How can a small protein cover a greasy stretch of helix while also accommodating the charged and polar groups around it? That is the problem posed by this site on a bacterial cyclic nucleotide-binding domain-containing protein.

The target sequence: MKLSKNDIKKINIFNSLSDNICEEISNKIKLKECKPNNKLFSEGETGSSMILVFQGQIEISKNMAVKSSDGFLVTQKPIIRFETTDPPPDSDPITESTVKISKNSAFGIGEFSLVLDNAIRTANVYSTTNLVYGILKLSDFTDIVKKYPEIGGKIYFEVAKSAVQNLAIATQDISNLTQAFFYVLNR

The starting design, a 63-residue minibinder: MLEYFALFDEMSEEEQDEIMAEFYRRRYPGEEVTPEAVEAARNLADRIRQFFENGDVSALFVH

Predicted starting complex, target first:
Amino acid sequence: MKLSKNDIKKINIFNSLSDNICEEISNKIKLKECKPNNKLFSEGETGSSMILVFQGQIEISKNMAVKSSDGFLVTQKPIIRFETTDPPPDSDPITESTVKISKNSAFGIGEFSLVLDNAIRTANVYSTTNLVYGILKLSDFTDIVKKYPEIGGKIYFEVAKSAVQNLAIATQDISNLTQAFFYVLNR
Amino acid sequence: MLEYFALFDEMSEEEQDEIMAEFYRRRYPGEEVTPEAVEAARNLADRIRQFFENGDVSALFVH
């Protein structure tokens, strides 16, 4: 698989960029492959790059400390899976999902690292299939924005919109849980 | 919220599952409430609990 401007456009935050800018982005990215059960990054690490997944499925999980008789056990709780559709994974995932699977033509993870220097990774990310992916460094992205300042507004707005949507979902989840408690306890 | 979780911890598994089923229905209207859905609801509720207990805002980043 060779990376092209059309592959970059499959990723939501880049889909409105011109062909020549997408081509320049594609030139900054080396394609990589990995097998299932490969950790792309861990919760708590600092990140300075966005990962672009062009084929495969990943699982996002968070570490949770659970008390035991000998101290604390750290377990990983799955949160969500992401899966490409164009092309789809080349095999079934190594484990069945216990969480929802979000499907997109291609997708990015860690886009907050395009905005926030030394951003802390908020979750673990593992492949569940073979992956074809690439790494877009913050430094390379910053160089492109310096060359084409007009795209900064488009991209930073998309990242801000994503952050606001996540916040809205989180506040709705808190409200729905509060209402569920109230409804069941007061009927 | 923390008061609700204190009560929740003293409930039977059946009562807990009923709350989680109601939470799931509100979160995903129109979807069937299966045992997998109740488990997903428990996992999401645990992350909300972490937020209130520990101030861990990143626990809420999903979906």

Every structure and outcome here is a computed prediction, unconfirmed by experiment. Each step changes the current lead, the best design so far.

## Step 1: Phe23Leu

Does Phe23Leu cost us anything in binding? No, predicted binding holds. In the binder's second helix, leucine touches target Asn176 and Leu177 just as phenylalanine does, which suggests that the aromatic ring is dispensable. The starting design remains the current lead.

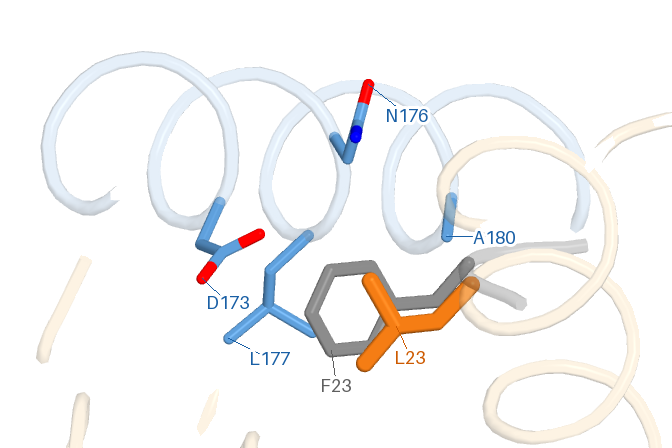
Phe23Leu beside target Asn176 and Leu177, with the old side chain gray, the new one orange and target residues blue. Each close-up shows one of several predicted models, with close polar atoms joined by dashes; the text counts only contacts that most of the models share.

## Step 2: Phe52Tyr

What effect does Phe52Tyr have on affinity? None is discernible in the prediction. Either ring rests against target Ile174 from the third helix, and the added hydroxyl finds no hydrogen-bond partner on the target. The change is dropped.

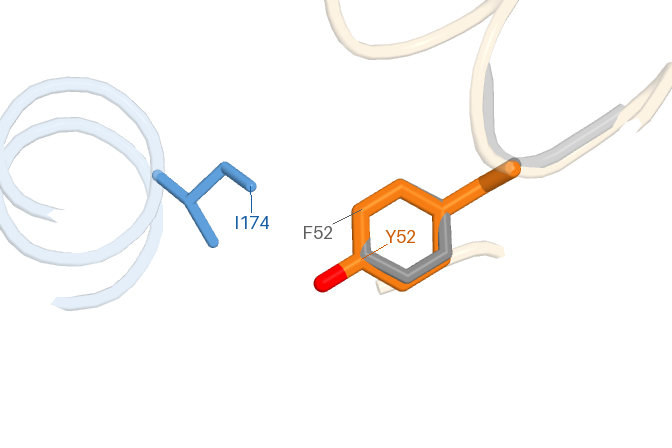
Phe52Tyr beside target Ile174.

## Step 3: Val62Pro + His63Asn

Does Val62Pro + His63Asn weaken or strengthen the binder's grip? Neither; the modelled grip is essentially unchanged. In the binder's tail, proline keeps valine's contact with target Ile79 and adds Ile60. Where histidine only grazes target Ile80, asparagine meets Gly110 and Phe112 and hydrogen-bonds to Glu111 and Thr122. These richer contacts leave the flat result unexplained, and neither change is kept.

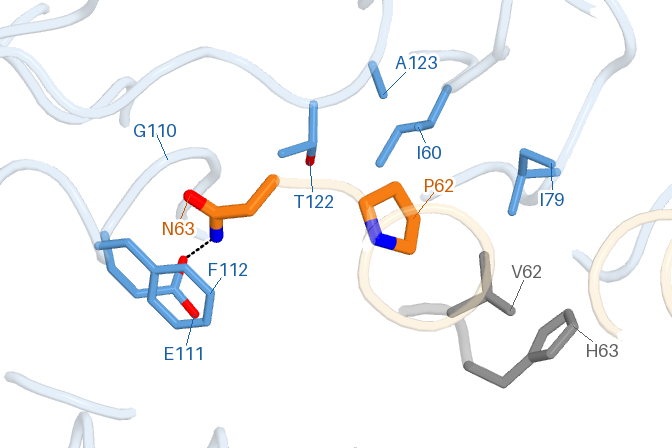
Val62Pro + His63Asn near target Ile60, Ile79, Glu111 and Thr122, with the old binder overlaid on the new pose.

## Step 4: Glu14Asp + Ile19Val

Does Glu14Asp + Ile19Val make a better or a worse binder? Neither; it is predicted to stay comparable. Both changes shorten side chains in the second helix. Position 14 has no stable contact with the target either way, and valine still reaches isoleucine's partners, target Ala180, Phe181 and Val184. The pair is set aside.

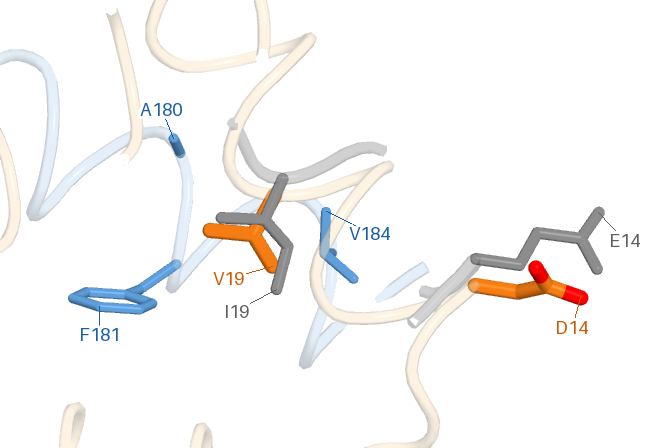
Glu14Asp + Ile19Val, shown with target Ala180, Phe181 and Val184.

## Step 5: Ile19Met

Is any binding lost with Ile19Met? No, computed binding is maintained. Flexible methionine keeps target Phe181 and Val184 while trading Ala180 for Leu185. This patch seems to accept several aliphatic shapes, and the current lead retains isoleucine.

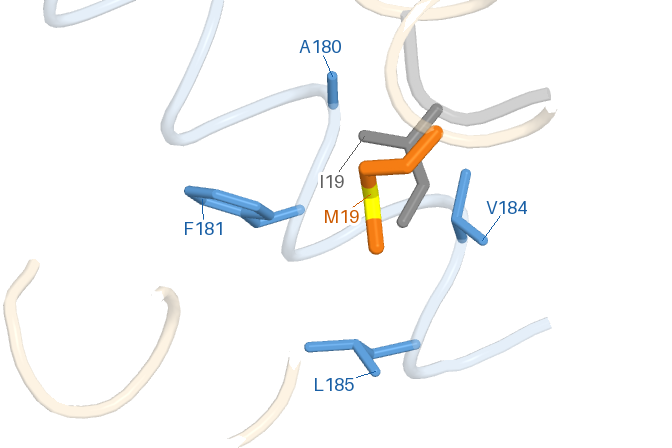
Ile19Met among target Ala180, Phe181, Val184 and Leu185.

## Step 6: Asp46Tyr

How does Asp46Tyr affect affinity? Expected affinity stays about level. Aspartate in the third helix touches target Met64, and the larger tyrosine also reaches Lys77. A ring can lie along a lysine's carbon chain, but the extra contact brings no evident benefit, so aspartate stays.

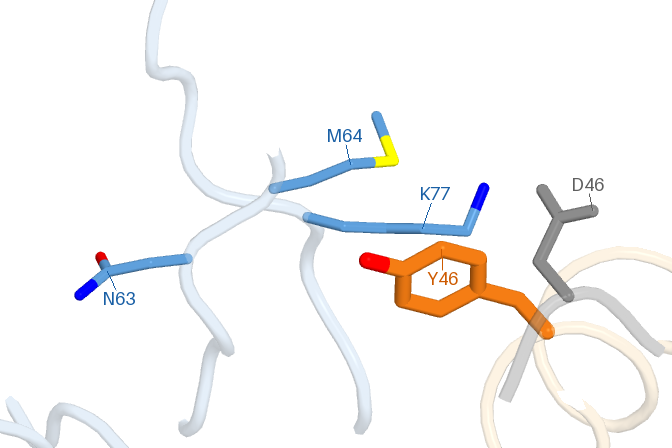
Asp46Tyr near target Asn63, Met64 and Lys77.

## Step 7: Tyr28Phe + Ala45Lys

Does Tyr28Phe + Ala45Lys loosen or tighten the grip? Neither, according to the prediction. Neither ring at binder loop position 28 engages the target steadily. In the third helix, lysine preserves alanine's contact with target Leu177, perhaps through the nonpolar part of its side chain. The current lead stands.

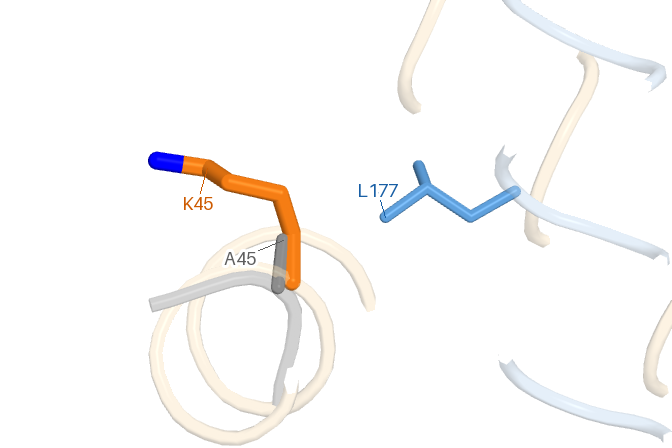
Ala45Lys beside target Leu177.

## Step 8: Tyr4Gln

Is the binder better or worse with Tyr4Gln? It is modelled as comparable. Tyrosine in the first helix lies against target Phe181 and Leu185, whereas glutamine keeps only Phe181. The position appears tolerant of a smaller, polar residue, but the change is not adopted.

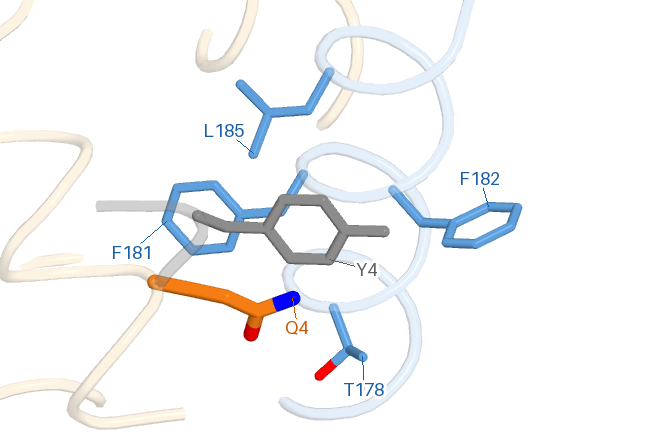
Tyr4Gln near target Thr178, Phe181, Phe182 and Leu185.

## Step 9: Tyr4Trp + Phe23Leu

Does Tyr4Trp + Phe23Leu carry a cost in binding? No, predicted binding holds steady. Tryptophan's broader ring adds target Phe182 to tyrosine's contacts with Phe181 and Leu185, while leucine again retains target Asn176 and Leu177. Binder Glu22 and Arg26 lose contact with target Val184 and Ala180 respectively, as they do with Phe23Leu alone. Extra bulk at position 4 seems to buy little, and the pair is dropped.

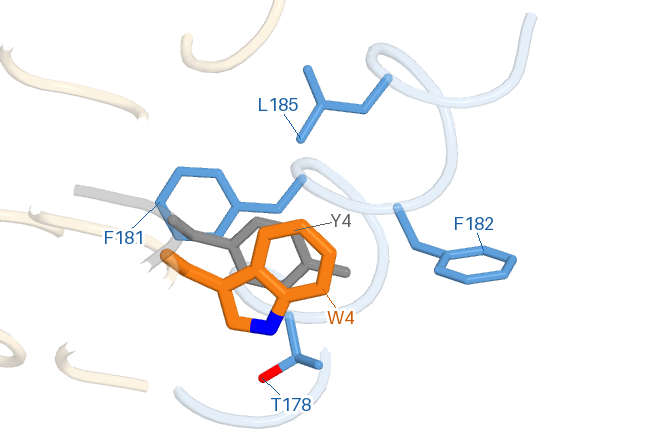
Tyr4Trp beside target Phe181, Phe182 and Leu185.

## Step 10: Ala40Val

What does Ala40Val do to affinity? Predicted affinity increases. Alanine in the third helix has no lasting contact with the target, but valine reaches Val99 and Lys100 in a target loop. Its added methyl groups plausibly bridge a small gap to nonpolar surface. Elsewhere, binder Asn43, Phe61 and Val62 gain contacts with target Val99, Leu167 and Phe82 respectively, so the benefit may be partly indirect. This design becomes the current lead.

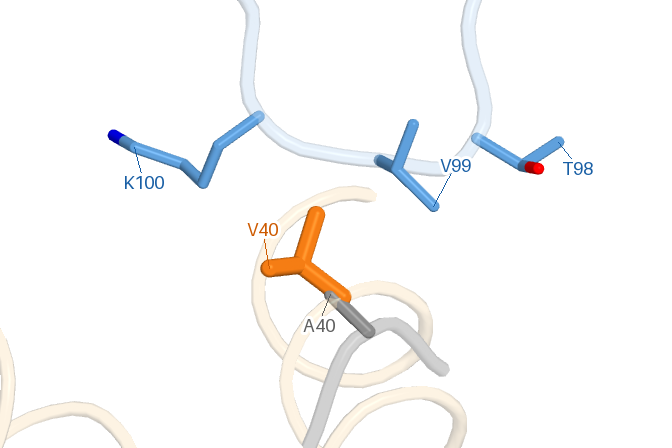
Ala40Val beside target Thr98, Val99 and Lys100.

## Step 11: Tyr4Leu + Phe23Leu + Phe52Tyr

Is the grip weaker or stronger after Tyr4Leu + Phe23Leu + Phe52Tyr? The computed grip is much the same. Binder position 4 keeps target Phe181 and exchanges Leu185 for Phe182, while positions 23 and 52 keep their partners. Binder Glu18 and Glu22 both lose touch with target Val184. The current lead still carries Ala40Val alone.

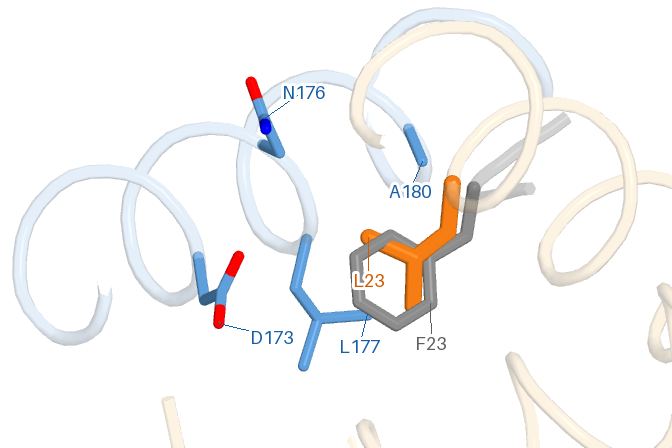
Phe23Leu near target Asp173, Asn176, Leu177 and Ala180.

## Step 12: Met1Arg

Does Met1Arg turn this into a better or a worse binder? A worse one, by prediction. Methionine at the binder's N-terminus nestles against target Leu177, Thr178 and Phe181, while arginine makes no stable contact. Binder Tyr4 gains hydrogen bonding to target Thr178, but binder Tyr4 and Met11 lose target Leu185, and binder Phe5 loses target Phe181. A charged group probably suits this greasy patch poorly and unsettles the neighbouring packing. Methionine stays.

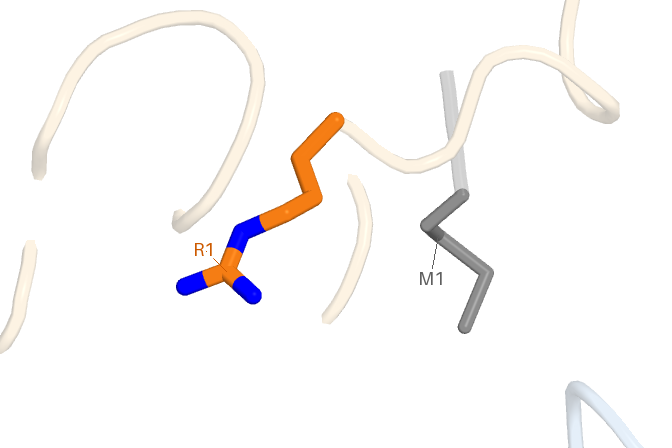
Met1Arg, with the old binder overlaid on the new pose and no target residue near enough to draw.

## Step 13: Tyr4Leu + Gln50His + His63Ile

Do we give up any binding with Tyr4Leu + Gln50His + His63Ile? No, the design gains predicted binding. Binder Leu4 again swaps target Leu185 for Phe182, and histidine in the third helix touches target Met64 as glutamine does. At the tail, isoleucine gives up histidine's hydrogen bond to target Thr122 and only brushes Ile60, Phe82, Ile109 and Thr122. Binder Arg47 gains target Met64, while binder Val40 and Asn43 lose target Val99.

These contacts do not clearly explain the gain, and no single change can take the credit. All three enter the current lead.

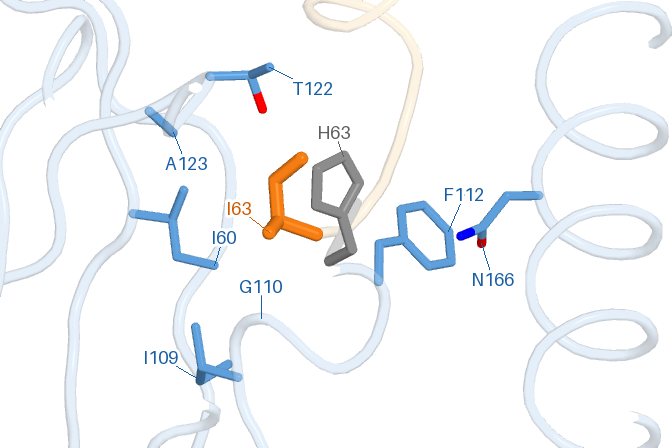
His63Ile near target Ile60, Ile109, Phe112 and Thr122.

## Step 14: Phe23Tyr + Ala59Trp

How does affinity respond to Phe23Tyr + Ala59Trp? Modelled affinity shows no clear shift. Tyrosine keeps phenylalanine's partners and adds a hydrogen bond to target Asp173. Tryptophan in the tail extends alanine's contact with target Lys62 to Lys77 and Ile79. However, binder Leu44 loses target Asp173 and binder Arg47 loses target Met64, which may offset the additions. Neither change is kept.

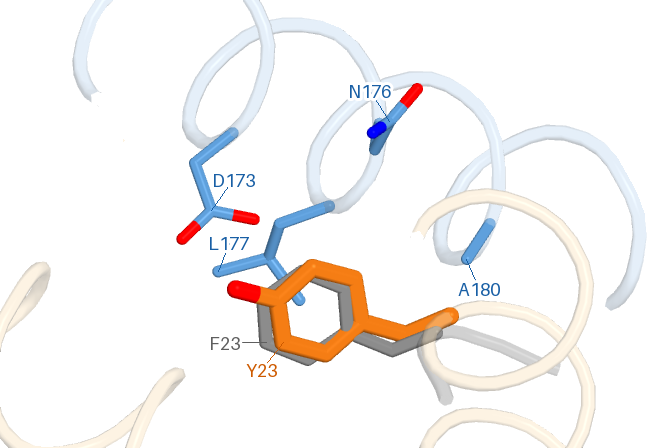
Phe23Tyr beside target Asp173, Asn176 and Leu177.

## Step 15: Ile63Met

Does Ile63Met slacken or firm up the grip? Neither; the expected grip hardly moves. Like isoleucine, methionine only skims the target, here at Ile60, Phe82 and Gly110. Neither hydrophobic side chain appears to find a snug seat, and the current lead keeps isoleucine.

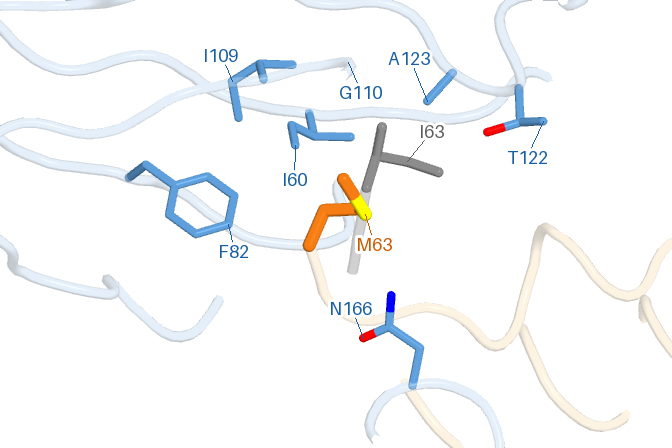
Ile63Met near target Ile60, Phe82, Ile109 and Gly110.

## Step 16: Phe23Leu + Ile63Arg

Does Phe23Leu + Ile63Arg yield a better or a worse binder? A better binder is predicted. Leucine keeps target Asn176 and Leu177, while arginine replaces isoleucine's glancing contacts with a salt bridge to target Glu111 and a hydrogen bond to Ser162. Binder Val40 loses its contact with target Lys100.

Arginine's long, positively charged side chain suits these polar partners and is a plausible source of the gain, since Phe23Leu alone makes little difference in step 1. That remains an inference, because arginine is never tested alone. Both changes are kept.

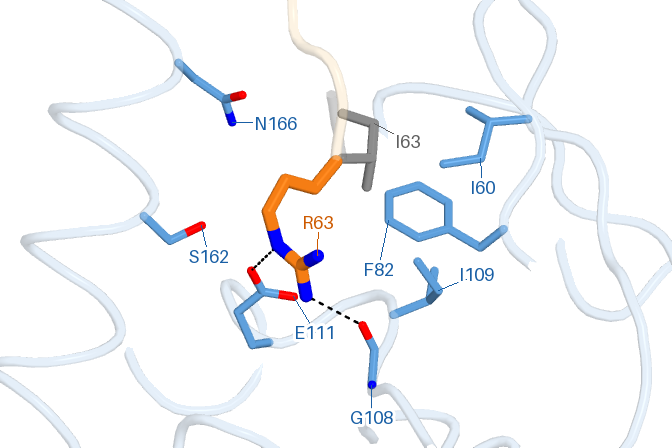
Ile63Arg near target Glu111, Ser162 and Asn166.

## What does this target want from a binder?

The best design comes from step 16 and carries Tyr4Leu + Phe23Leu + Ala40Val + Gln50His + His63Arg relative to the start. It is predicted to be a far better binder than the starting design, and its interface is modelled with confidence.

Its sequence: MLELFALFDEMSEEEQDEIMAELYRRRYPGEEVTPEAVEVARNLADRIRHFFENGDVSALFVR

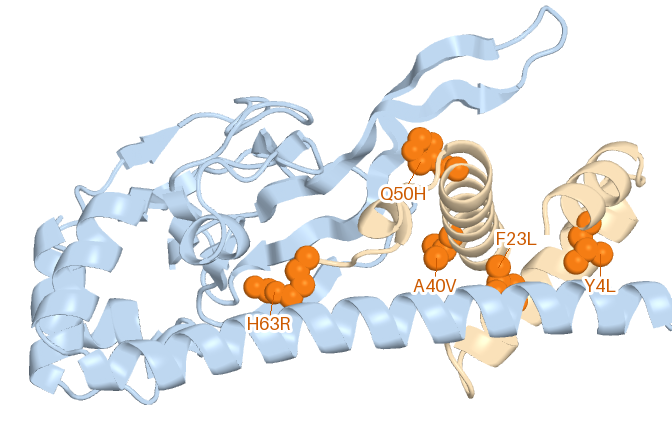
The final complex, with the target pale blue, the binder pale orange and side chains that differ from the start as orange spheres.

The predictions favor a hydrophobic face against the target helix bearing Ile174, Leu177, Phe181, Val184 and Leu185. Binder Met1, Phe5, Phe8, Met11, Ile19, Ile48, Phe51 and Phe52 supply much of it, though several are never varied. Position 19 accepts different aliphatic side chains, 23 takes leucine or an aromatic ring, 52 takes phenylalanine or tyrosine, and 4 is broadly tolerant. Valine is favored over alanine at position 40, although its direct contacts do not survive into the final model.

Around that face, the favored design pairs opposite charges: binder Arg63 with target Glu111, binder Arg27 with target Asp173, and binder Glu18, Glu31, Asp46 and Asp56 with target Arg187, Lys100, Lys77 and Lys62 respectively.

The predictions argue against replacing the binder's nonpolar Met1 with arginine. They also give little reason to add bulk just to touch more surface, since designs with larger rings at binder positions 4, 46 and 59 add contacts without improving predicted binding.